Antibody Fv design against an ArsR-type protein from Acrocarpospora

The target was a helix-turn-helix ArsR-type domain-containing protein from Acrocarpospora, possibly just one domain of it. The site was a largely helical surface, with aromatic residues set among acidic ones, together with an acidic loop.

Target sequence: MPRVNAAPKQSPLEKSQEAQYISIFRALSEPLRLEILSLFDDEGRCACTHLEERLPISKSTISYHIKILYEAGLINIRKEGRFYHYDLRTDVFDYFVPDLLERVRGERSTRV

Starting Fv: VH: EVKLQESGPSLVKPSQTLSLTCSVTGDSSSSGELSWIRQFPGNRLEYMGFVTRSGETYYNPSLKSRISITRDTSKNQYYLDLNSVTTEDTAVYYCANLKRHYWGQGTTVTVSS VL: DIELTQSPATLSVTPGNSVSISCRASQSLIVIPSVHALFWYQQKSHESPRLLIKYANKLESGIPSRFSGSGSGTDFTLSINSVETEDLAVYFCQQSLEHPYTFGGGTKLEIK

A model of the two together, with the target as the first chain:
Amino acid sequence: MPRVNAAPKQSPLEKSQEAQYISIFRALSEPLRLEILSLFDDEGRCACTHLEERLPISKSTISYHIKILYEAGLINIRKEGRFYHYDLRTDVFDYFVPDLLERVRGERSTRV
Amino acid sequence: EVKLQESGPSLVKPSQTLSLTCSVTGDSSSSGELSWIRQFPGNRLEYMGFVTRSGETYYNPSLKSRISITRDTSKNQYYLDLNSVTTEDTAVYYCANLKRHYWGQGTTVTVSS
Amino acid sequence: DIELTQSPATLSVTPGNSVSISCRASQSLIVIPSVHALFWYQQKSHESPRLLIKYANKLESGIPSRFSGSGSGTDFTLSINSVETEDLAVYFCQQSLEHPYTFGGGTKLEIK
């Protein structure tokens, strides 16, 4: 009886990484959330008021999209007094979706 | 290709200020945080601090008020000043972008009378 | 500051054998589940450090697959399978969870 050759083994993604990929891709599958990400500054910070000034949408719509980014682990939320600030988790982006932040900023010269 | 190159004096006398330049070519990253790291004889590495493209700085508390890191945006150059040096500041000095994982070649600085 | 303790300080190996280098952090390096802010560098004589492993377990592009990283939380391992003579170097771990970033004391790999 000839032995059936097993397919070459590849290292599978861990189950926790798979769930994180799915959550991240769902969070990134919305043009408005990519636009929100493009509004973060060079240090990866963004004030809630900056989003309100730049986006033609309600505060509640902004909050909805921020929650999705936050729950995917892509941003942190800080409250300083009565103001909300957001910080990119650039290490999460770099691990799961390298180069994405450079692409959403739209500057080709930043992709060295 | 991004290239980082350190330059400056190789010999500095105690109590003087060590001044180094990092020249960057090919880097146009929006997250262009530039760090200085030094390596002592015996291989120990010490993170010194950074400056961002917007001019925000961080300095390792171990260096206290002796350190200053600045930049000239028109020249795409970054500068390290370390005041009041002693022989214990003898090291190889690197500039690096640790977020993009680029390191300069390093420059050896000896502090000796 | 987060202290990184490497062991051993020196390691001698015959080419073709495998080695493991340990790095222990004084506190957890978790960014999110499955992502750790721990990096491994190789430094050959008279050269600048060269990145091998990102985020504890992600192999840097262009690095031979005989290098791998593992571990979580506070305990991390760099593994080199089938060591080659060109692997003579000092190896460092580095954390990027919080400032100041810190490095391990180094492990010198010697070839018998």

Every structure was predicted and every binding outcome inferred from those predictions, with nothing measured. H: and L: mark the binder's heavy and light chains, unprefixed residues are the target's, and numbering is sequential along each chain.

At the start, H:Thr52 and H:Ser54 hydrogen-bonded to Glu43, while salt bridges joined H:Glu56 to Arg45 and H:Arg100 to Glu102. In the first light-chain loop, L:Val31 met Arg89 and Asp91, L:Ile32 lay against Val92 and Phe96, L:Ser34 met Gln17 and Gln20, and L:Val35 rested on Tyr95 and Phe96. L:Tyr55, L:Asn57 and L:Lys58 gathered around Tyr95.

The first variant combined H:Glu56→Asp, H:Lys99→Asn, L:Val31→Ile and L:Asn57→Thr, and was predicted to bind much more weakly than the start. It could not be placed reliably on the target, so its contacts were unknown. The shorter side chains at H:56 and L:57 may have fallen short of Arg45 and Tyr95.

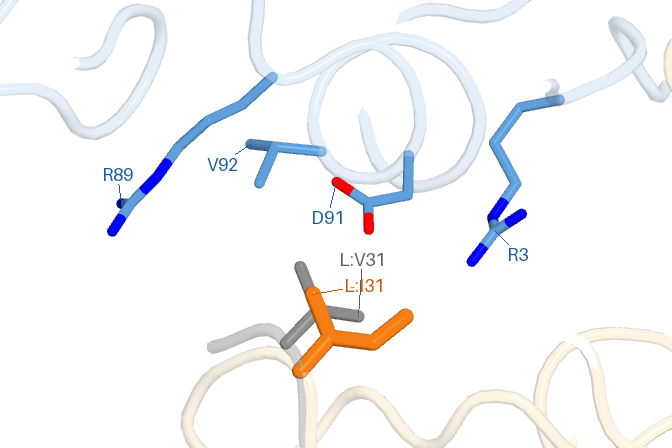
L:Val31→Ile, with the old side chain gray, the new one orange, and target residues including Arg89, Asp91 and Val92 blue. Here and below, any dashes link polar atoms that lie close in one sampled model; only those that persist from model to model count as bonds in the text.

Pairing H:Ser30→Arg with L:Val31→Ile gave a better predicted binder, which became the running best. The pose shifted, and the arginine brushed Asp42 and Arg105 where serine had made no lasting contact. Isoleucine kept valine's backbone hydrogen bond to Arg89 and its packing against Asp91. A positive charge near the acidic loop may have helped, though neither mutation was tested alone.

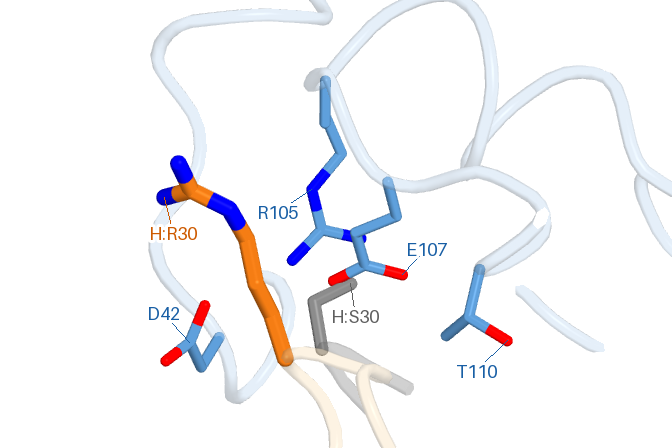
H:Ser30→Arg with target Asp42, Arg105 and Glu107.

With H:Glu56→Leu, H:Arg100→His, L:Lys54→Ala and L:Lys58→Tyr, predicted affinity was far lower than for the running best. No dependable pose emerged. Leucine could not reproduce the salt bridge to Arg45, and a mostly neutral histidine was probably a poor partner for Glu102. The lysines that had grazed Asp94 and bonded to the Tyr95 backbone were gone too.

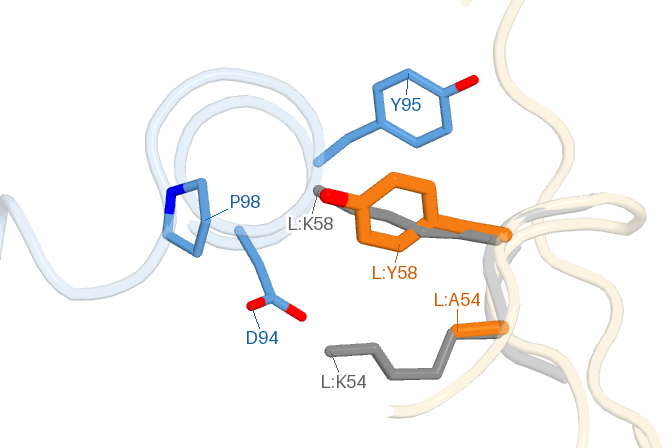
L:Lys58→Tyr and L:Lys54→Ala laid onto the earlier pose, with target Asp94, Tyr95 and Pro98.

The variant carrying H:Ser28→Gly, L:Ile31→Leu, L:Ile32→Pro and L:Pro33→Asn was expected to be a weaker binder. In a shifted pose, L:Leu31 lost the backbone bond to Arg89, L:Pro32 gave up the packing on Val92 and Phe96, and L:Ser34 let go of Gln20. L:Asn33 added packing on Gln20 and Val92, and the heavy chain gained bonds to Asp42 and Asp94, but these apparently did not compensate.

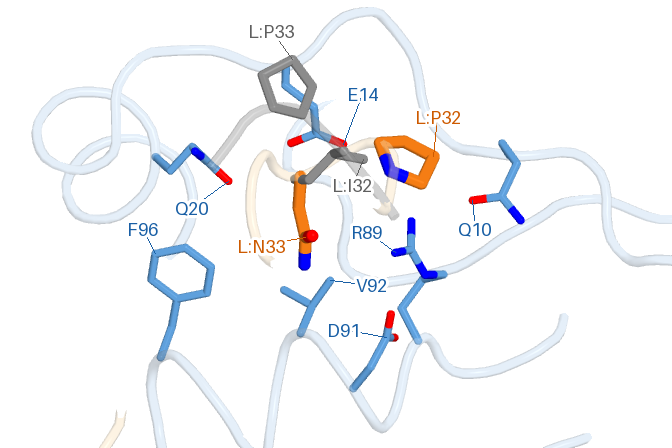
L:Pro33→Asn and L:Ile32→Pro with target Gln20, Arg89, Val92 and Phe96, the old binder laid onto the new pose.

Next came the reversions H:Arg30→Ser and L:Ile31→Val together with L:Pro33→Lys and L:Asn57→Asp, giving a poorer predicted binder. L:Lys33 leaned on Gln20 without proline's backbone hydrogen bond, and L:Asp57 only skimmed Tyr95, to which asparagine had bonded. As the pose moved, L:Ser34 switched its hydrogen bond from Gln20 to Gln17. Undoing the earlier gain could itself have explained the decline.

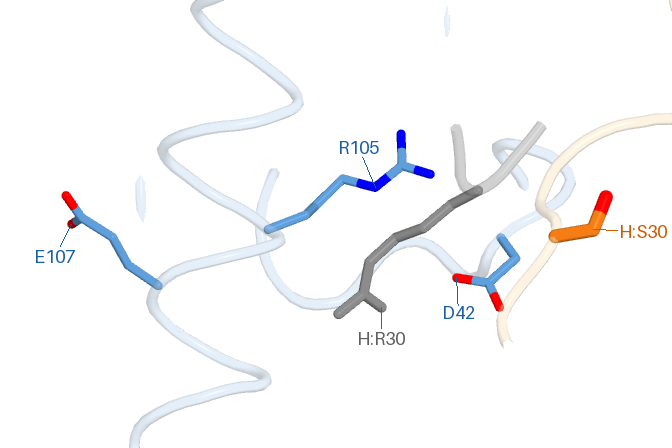
H:Arg30→Ser with target Asp42, Arg105 and Glu107.

The same reversions, H:Arg30→Ser and L:Ile31→Val, joined H:Arg100→Lys and L:Val35→Leu in a variant predicted to bind more weakly. Lysine preserved the salt bridge to Glu102, and leucine extended the hydrophobic contact to Val92. However, the pose changed, L:Val31 no longer rested on Asp91, and L:Pro33 and L:Ser34 lost their bonds to Gln20, suggesting a displaced loop.

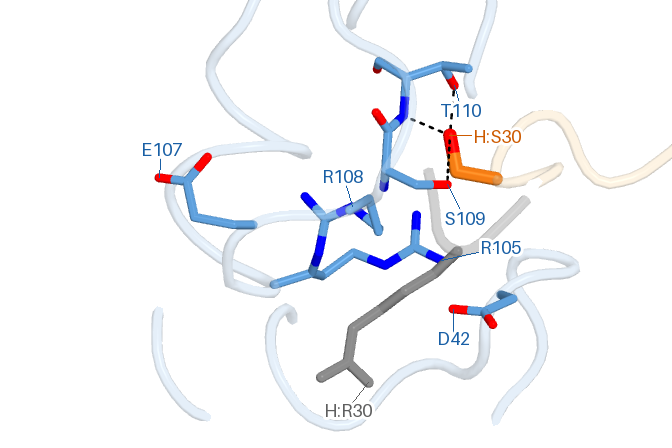
H:Arg30→Ser with target Asp42, Arg105, Glu107 and Arg108.

L:Ser34→Thr with L:Val35→Phe made the Fv much less likely to bind, by the model. Serine had bonded to Gln20 and valine had fitted against Tyr95 and Phe96, but the variant had no trustworthy placement for comparison. A phenyl ring may have been too bulky beside those aromatic residues.

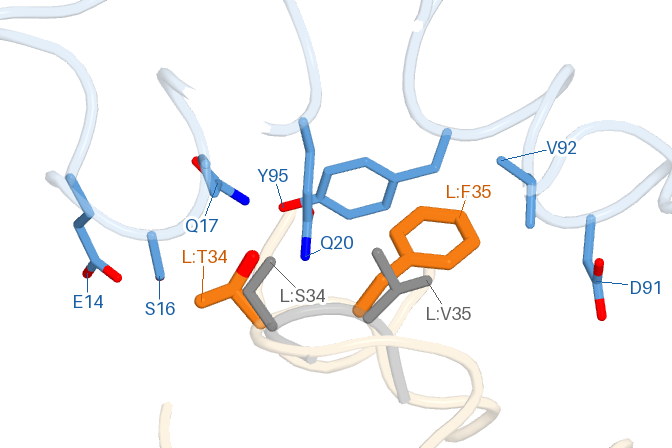
L:Val35→Phe and L:Ser34→Thr laid onto the earlier pose, with target Gln17, Gln20, Val92 and Tyr95.

For H:Ser29→Leu plus L:Ile31→Leu, predicted affinity was much lower. The model did not settle on a binding mode. H:Ser29 had made no consistent contact, whereas L:Ile31 had engaged Arg89 and Asp91. Leucine at L:31 had already coincided with loss of the Arg89 bond, so the branching near the backbone shared by valine and isoleucine may have helped shape this loop.

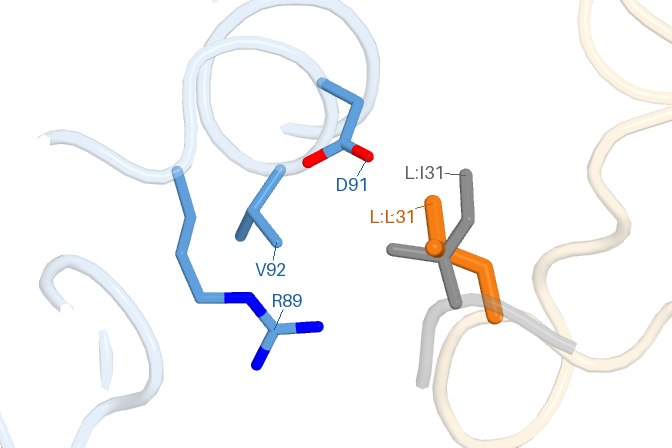
L:Ile31→Leu with target Arg89, Asp91 and Val92.

A variant with H:Ser29→Thr, L:Ser34→Asp, L:Tyr55→Glu and L:Asn57→Glu was expected to be a far weaker binder. Its position on the target was uncertain. L:Tyr55 had lain across Asp91, Asp94 and Tyr95 and hydrogen-bonded to Asp94. Removing that ring while adding carboxylates near an acidic helix plausibly exchanged packing for repulsion.

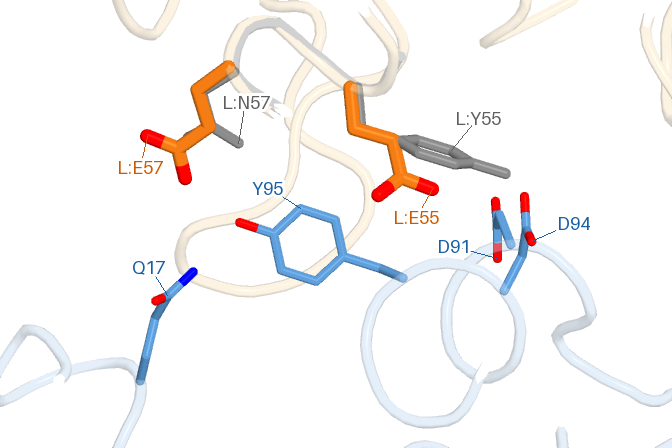
L:Tyr55→Glu and L:Asn57→Glu laid onto the earlier pose, with target Gln17, Asp91, Asp94 and Tyr95.

The combination of L:Pro33→Gly, L:Ser34→Thr and L:Asn57→Asp was predicted to bind more tightly and became the running best. Glycine gave up proline's backbone bond to Gln20, threonine hydrogen-bonded to Gln17 where serine had bonded to Gln20, and aspartate kept the bond to Tyr95. These contacts did not readily explain the gain, although a more flexible loop may have seated with less strain.

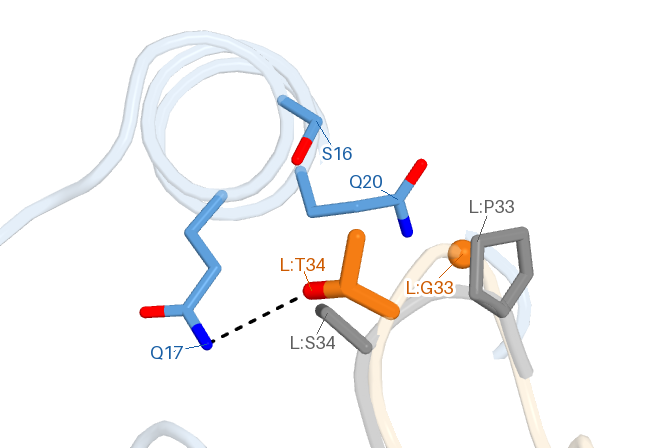
L:Ser34→Thr and L:Pro33→Gly with target Ser16, Gln17 and Gln20.

On that new background, H:Ser31→Asp, L:Ile32→Val, L:Thr34→Ser and L:Val35→Ile lowered predicted affinity. L:Ile32 had packed against Gln20 and Val92, but the smaller valine only grazed Arg89 and Val92. H:Asp31 put a negative charge near Asp42, while L:Ser34 retained the Gln17 bond. In the altered pose, L:Ile35 reached Val92 and H:Arg53 paired with Asp42, seemingly too little to offset the costs.

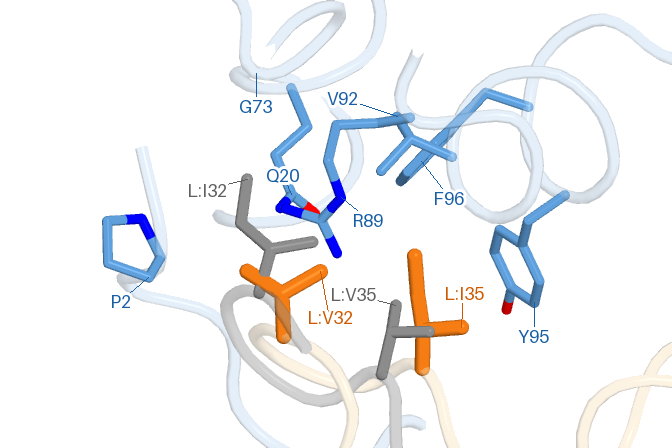
L:Ile32→Val and L:Val35→Ile with target Gln20, Val92, Tyr95 and Phe96.

H:Arg30→Ser, L:Ile31→Val and L:Ile32→Arg together produced a much poorer predicted binder. In the running best, H:Arg30 had come to form salt bridges with Asp42 and Glu107, and serine lost them. L:Val31 kept its position's contacts, while L:Arg32 left Gln20 to lie against Gly73 and Val92, probably an unfavorable setting for a charge. The decline came despite added heavy-chain bonds to Asp42, Glu43 and Glu102 in a shifted pose.

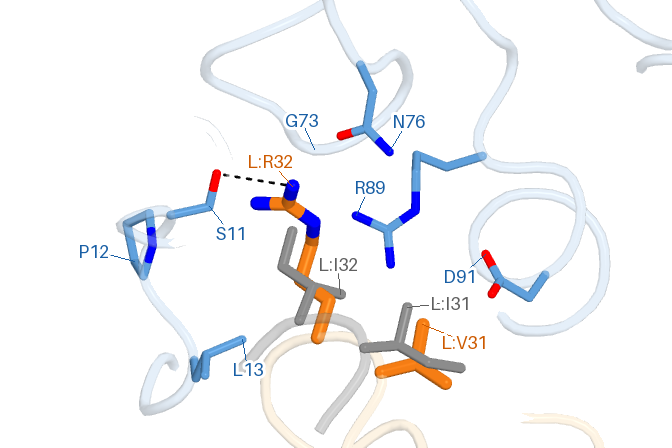
L:Ile32→Arg and L:Ile31→Val with target Gly73, Arg89 and Asp91.

With H:Ser28→Thr, H:Glu56→Asp, L:Val35→Pro and L:Tyr55→Phe, the Fv was far less likely to bind, by the model. No credible complex was obtained. Phenylalanine lacked the hydroxyl that presumably bonded to Asp94, aspartate had less reach toward Arg45, and proline may have distorted the loop at Tyr95 and Phe96. Their effects could not be separated.

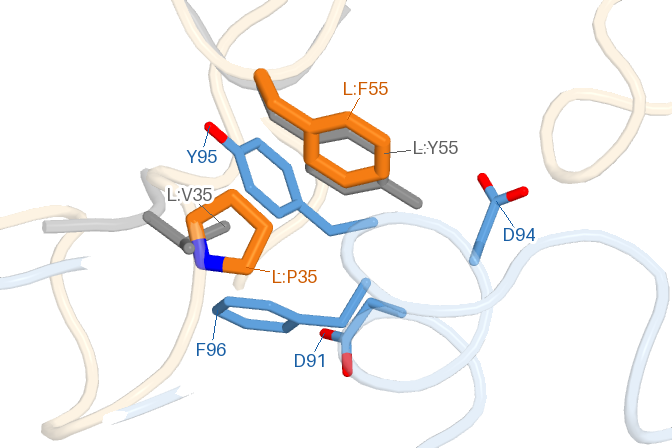
L:Tyr55→Phe and L:Val35→Pro laid onto the earlier pose, with target Asp91, Asp94, Tyr95 and Phe96.

The variant carrying H:Thr52→Asn, H:Arg100→Lys, L:Ile30→Gln and L:Lys58→Arg was expected to be a stronger binder and took over as the running best. H:Asn52 hydrogen-bonded to Glu43, against which threonine had by then only packed, and H:Lys100 restored a Glu102 salt bridge that arginine had ceased to make. L:Arg58 kept lysine's Tyr95 contacts and added a hydrogen bond to Tyr21. Neither residue at L:30 engaged the target consistently. H:Arg53 also gained a salt bridge to Asp42 and, like H:Ser54, a backbone bond to Glu43, so the benefit was plausibly shared across this polar network.

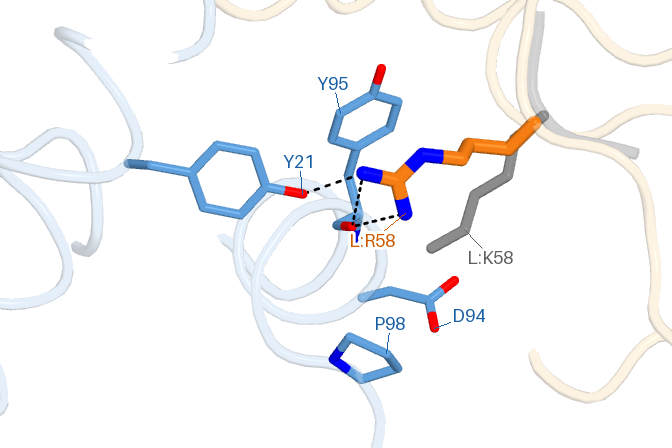
L:Lys58→Arg with target Tyr21, Asp94, Tyr95 and Pro98.

H:Arg30→His, H:Arg53→Ser, H:Ser54→Asn and L:Arg58→Lys left predicted affinity about the same and were not carried forward. The pose moved, the Asp42 salt bridges and the Tyr21 bond disappeared, and H:Asn54 merely rested on Glu43. H:Ser53 gained a hydrogen bond to Glu43, and removing H:Arg30 may have eased repulsion from Arg105, though H:Glu33 now approached Glu43. The contacts only partly explained the even result.

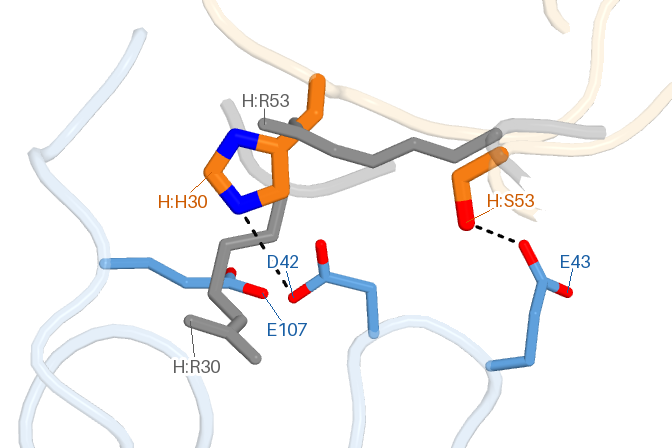
H:Arg30→His and H:Arg53→Ser with target Asp42, Glu43 and Glu107, the old binder laid onto the new pose.

The pair H:Arg53→Tyr and L:Ile31→Arg gave a variant predicted to bind far more weakly. Tyrosine kept the backbone bond to Glu43 but lost Asp42. L:Arg31 formed a salt bridge with Asp91 but lacked the backbone bond to Arg89, and as the pose shifted, L:Thr34 replaced L:Ile32 at Gln20. The new charge pair apparently could not repay what was lost.

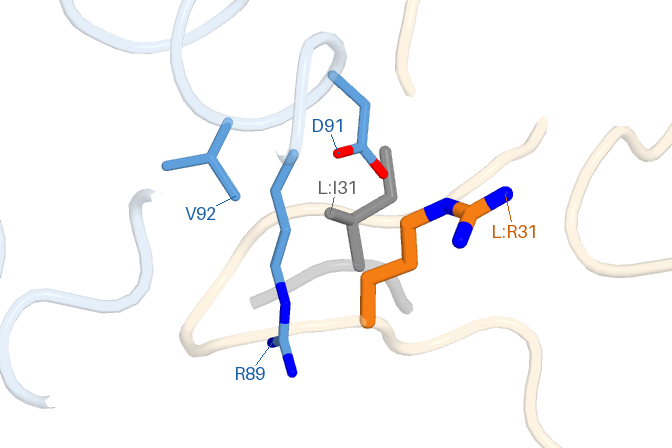
L:Ile31→Arg with target Arg89, Asp91 and Val92.

After H:Arg30→Ser, H:Ser54→Tyr and H:Glu56→Met, predicted affinity was sharply lower. In the rearranged complex, the salt bridges to Asp42 and Arg45 were lost, as were the hydrogen bonds from H:52 and H:54 to Glu43. Tyrosine lay against Asp42 and Ser109, and methionine against Glu43. Such packing seemed a poor substitute on a charged surface, even with H:Lys100 reaching Asp99 and L:Ile32 reaching Phe96.

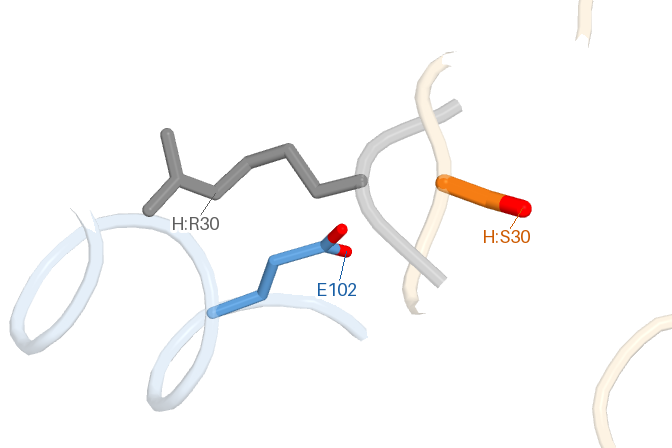
H:Arg30→Ser with target Glu102, the old binder laid onto the new pose.

Combining H:Arg53→Tyr, L:Val35→Leu and L:Arg58→Lys yielded a far poorer predicted binder. Tyrosine touched Asp42 but could not pair with its charge. With the pose displaced, L:Leu35 traded Phe96 for Val92, and L:Lys58 lacked the hydrogen bonds to Tyr21 and the Tyr95 backbone. Since H:Ser53 and L:Lys58 had been tolerated together, the ring at H:53 or the extra bulk at L:35 was the likelier cause.

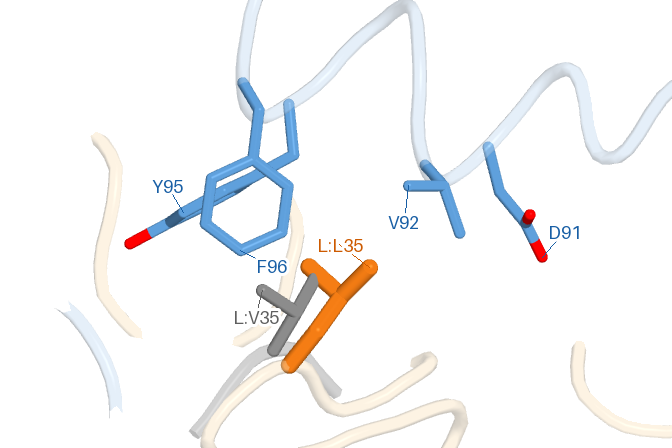
L:Val35→Leu with target Asp91, Val92, Tyr95 and Phe96.

The best design overall carried H:Ser30→Arg, H:Thr52→Asn, H:Arg100→Lys, L:Ile30→Gln, L:Val31→Ile, L:Pro33→Gly, L:Ser34→Thr, L:Asn57→Asp and L:Lys58→Arg. It was predicted to bind much more tightly than the start, with moderate confidence in the modelled interface.

Final Fv: VH: EVKLQESGPSLVKPSQTLSLTCSVTGDSSRSGELSWIRQFPGNRLEYMGFVNRSGETYYNPSLKSRISITRDTSKNQYYLDLNSVTTEDTAVYYCANLKKHYWGQGTTVTVSS VL: DIELTQSPATLSVTPGNSVSISCRASQSLQIIGTVHALFWYQQKSHESPRLLIKYADRLESGIPSRFSGSGSGTDFTLSINSVETEDLAVYFCQQSLEHPYTFGGGTKLEIK

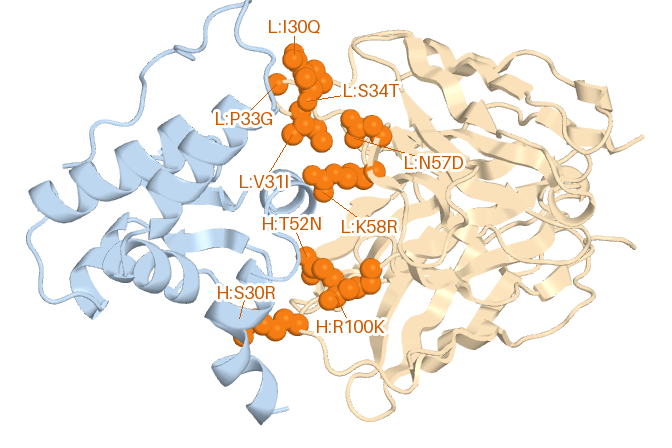
The final complex, with the target pale blue, the binder pale orange and the side chains that differ from the start as orange spheres.

Because mutations always came in groups, preferences at single positions remained inferences. On the helical surface, the predictions favored closely fitting, beta-branched hydrophobic residues: L:Ile31 at Arg89 and Asp91, L:Ile32 at Gln20 and Val92, and L:Val35 at Tyr95 and Phe96. Around these they favored hydrogen-bonding side chains, with L:Tyr55 for Asp94, L:Asp57 for Tyr95, L:Arg58 or lysine for the Tyr95 backbone, and L:Thr34, following a glycine, for Gln17.

On the heavy chain, the predictions favored compact polar residues at H:52 and H:54 for Glu43, glutamate at H:56 for Arg45, and a positive charge at H:100 for Glu102. Arginines at H:30 and H:53 suited Asp42, although one variant did about as well without them. The changes to avoid, seen only in poorer predicted binders, were tyrosine at H:53 or H:54, leucine or arginine at L:31, and every replacement tried for H:Glu56, L:Ile32, L:Val35 or L:Tyr55.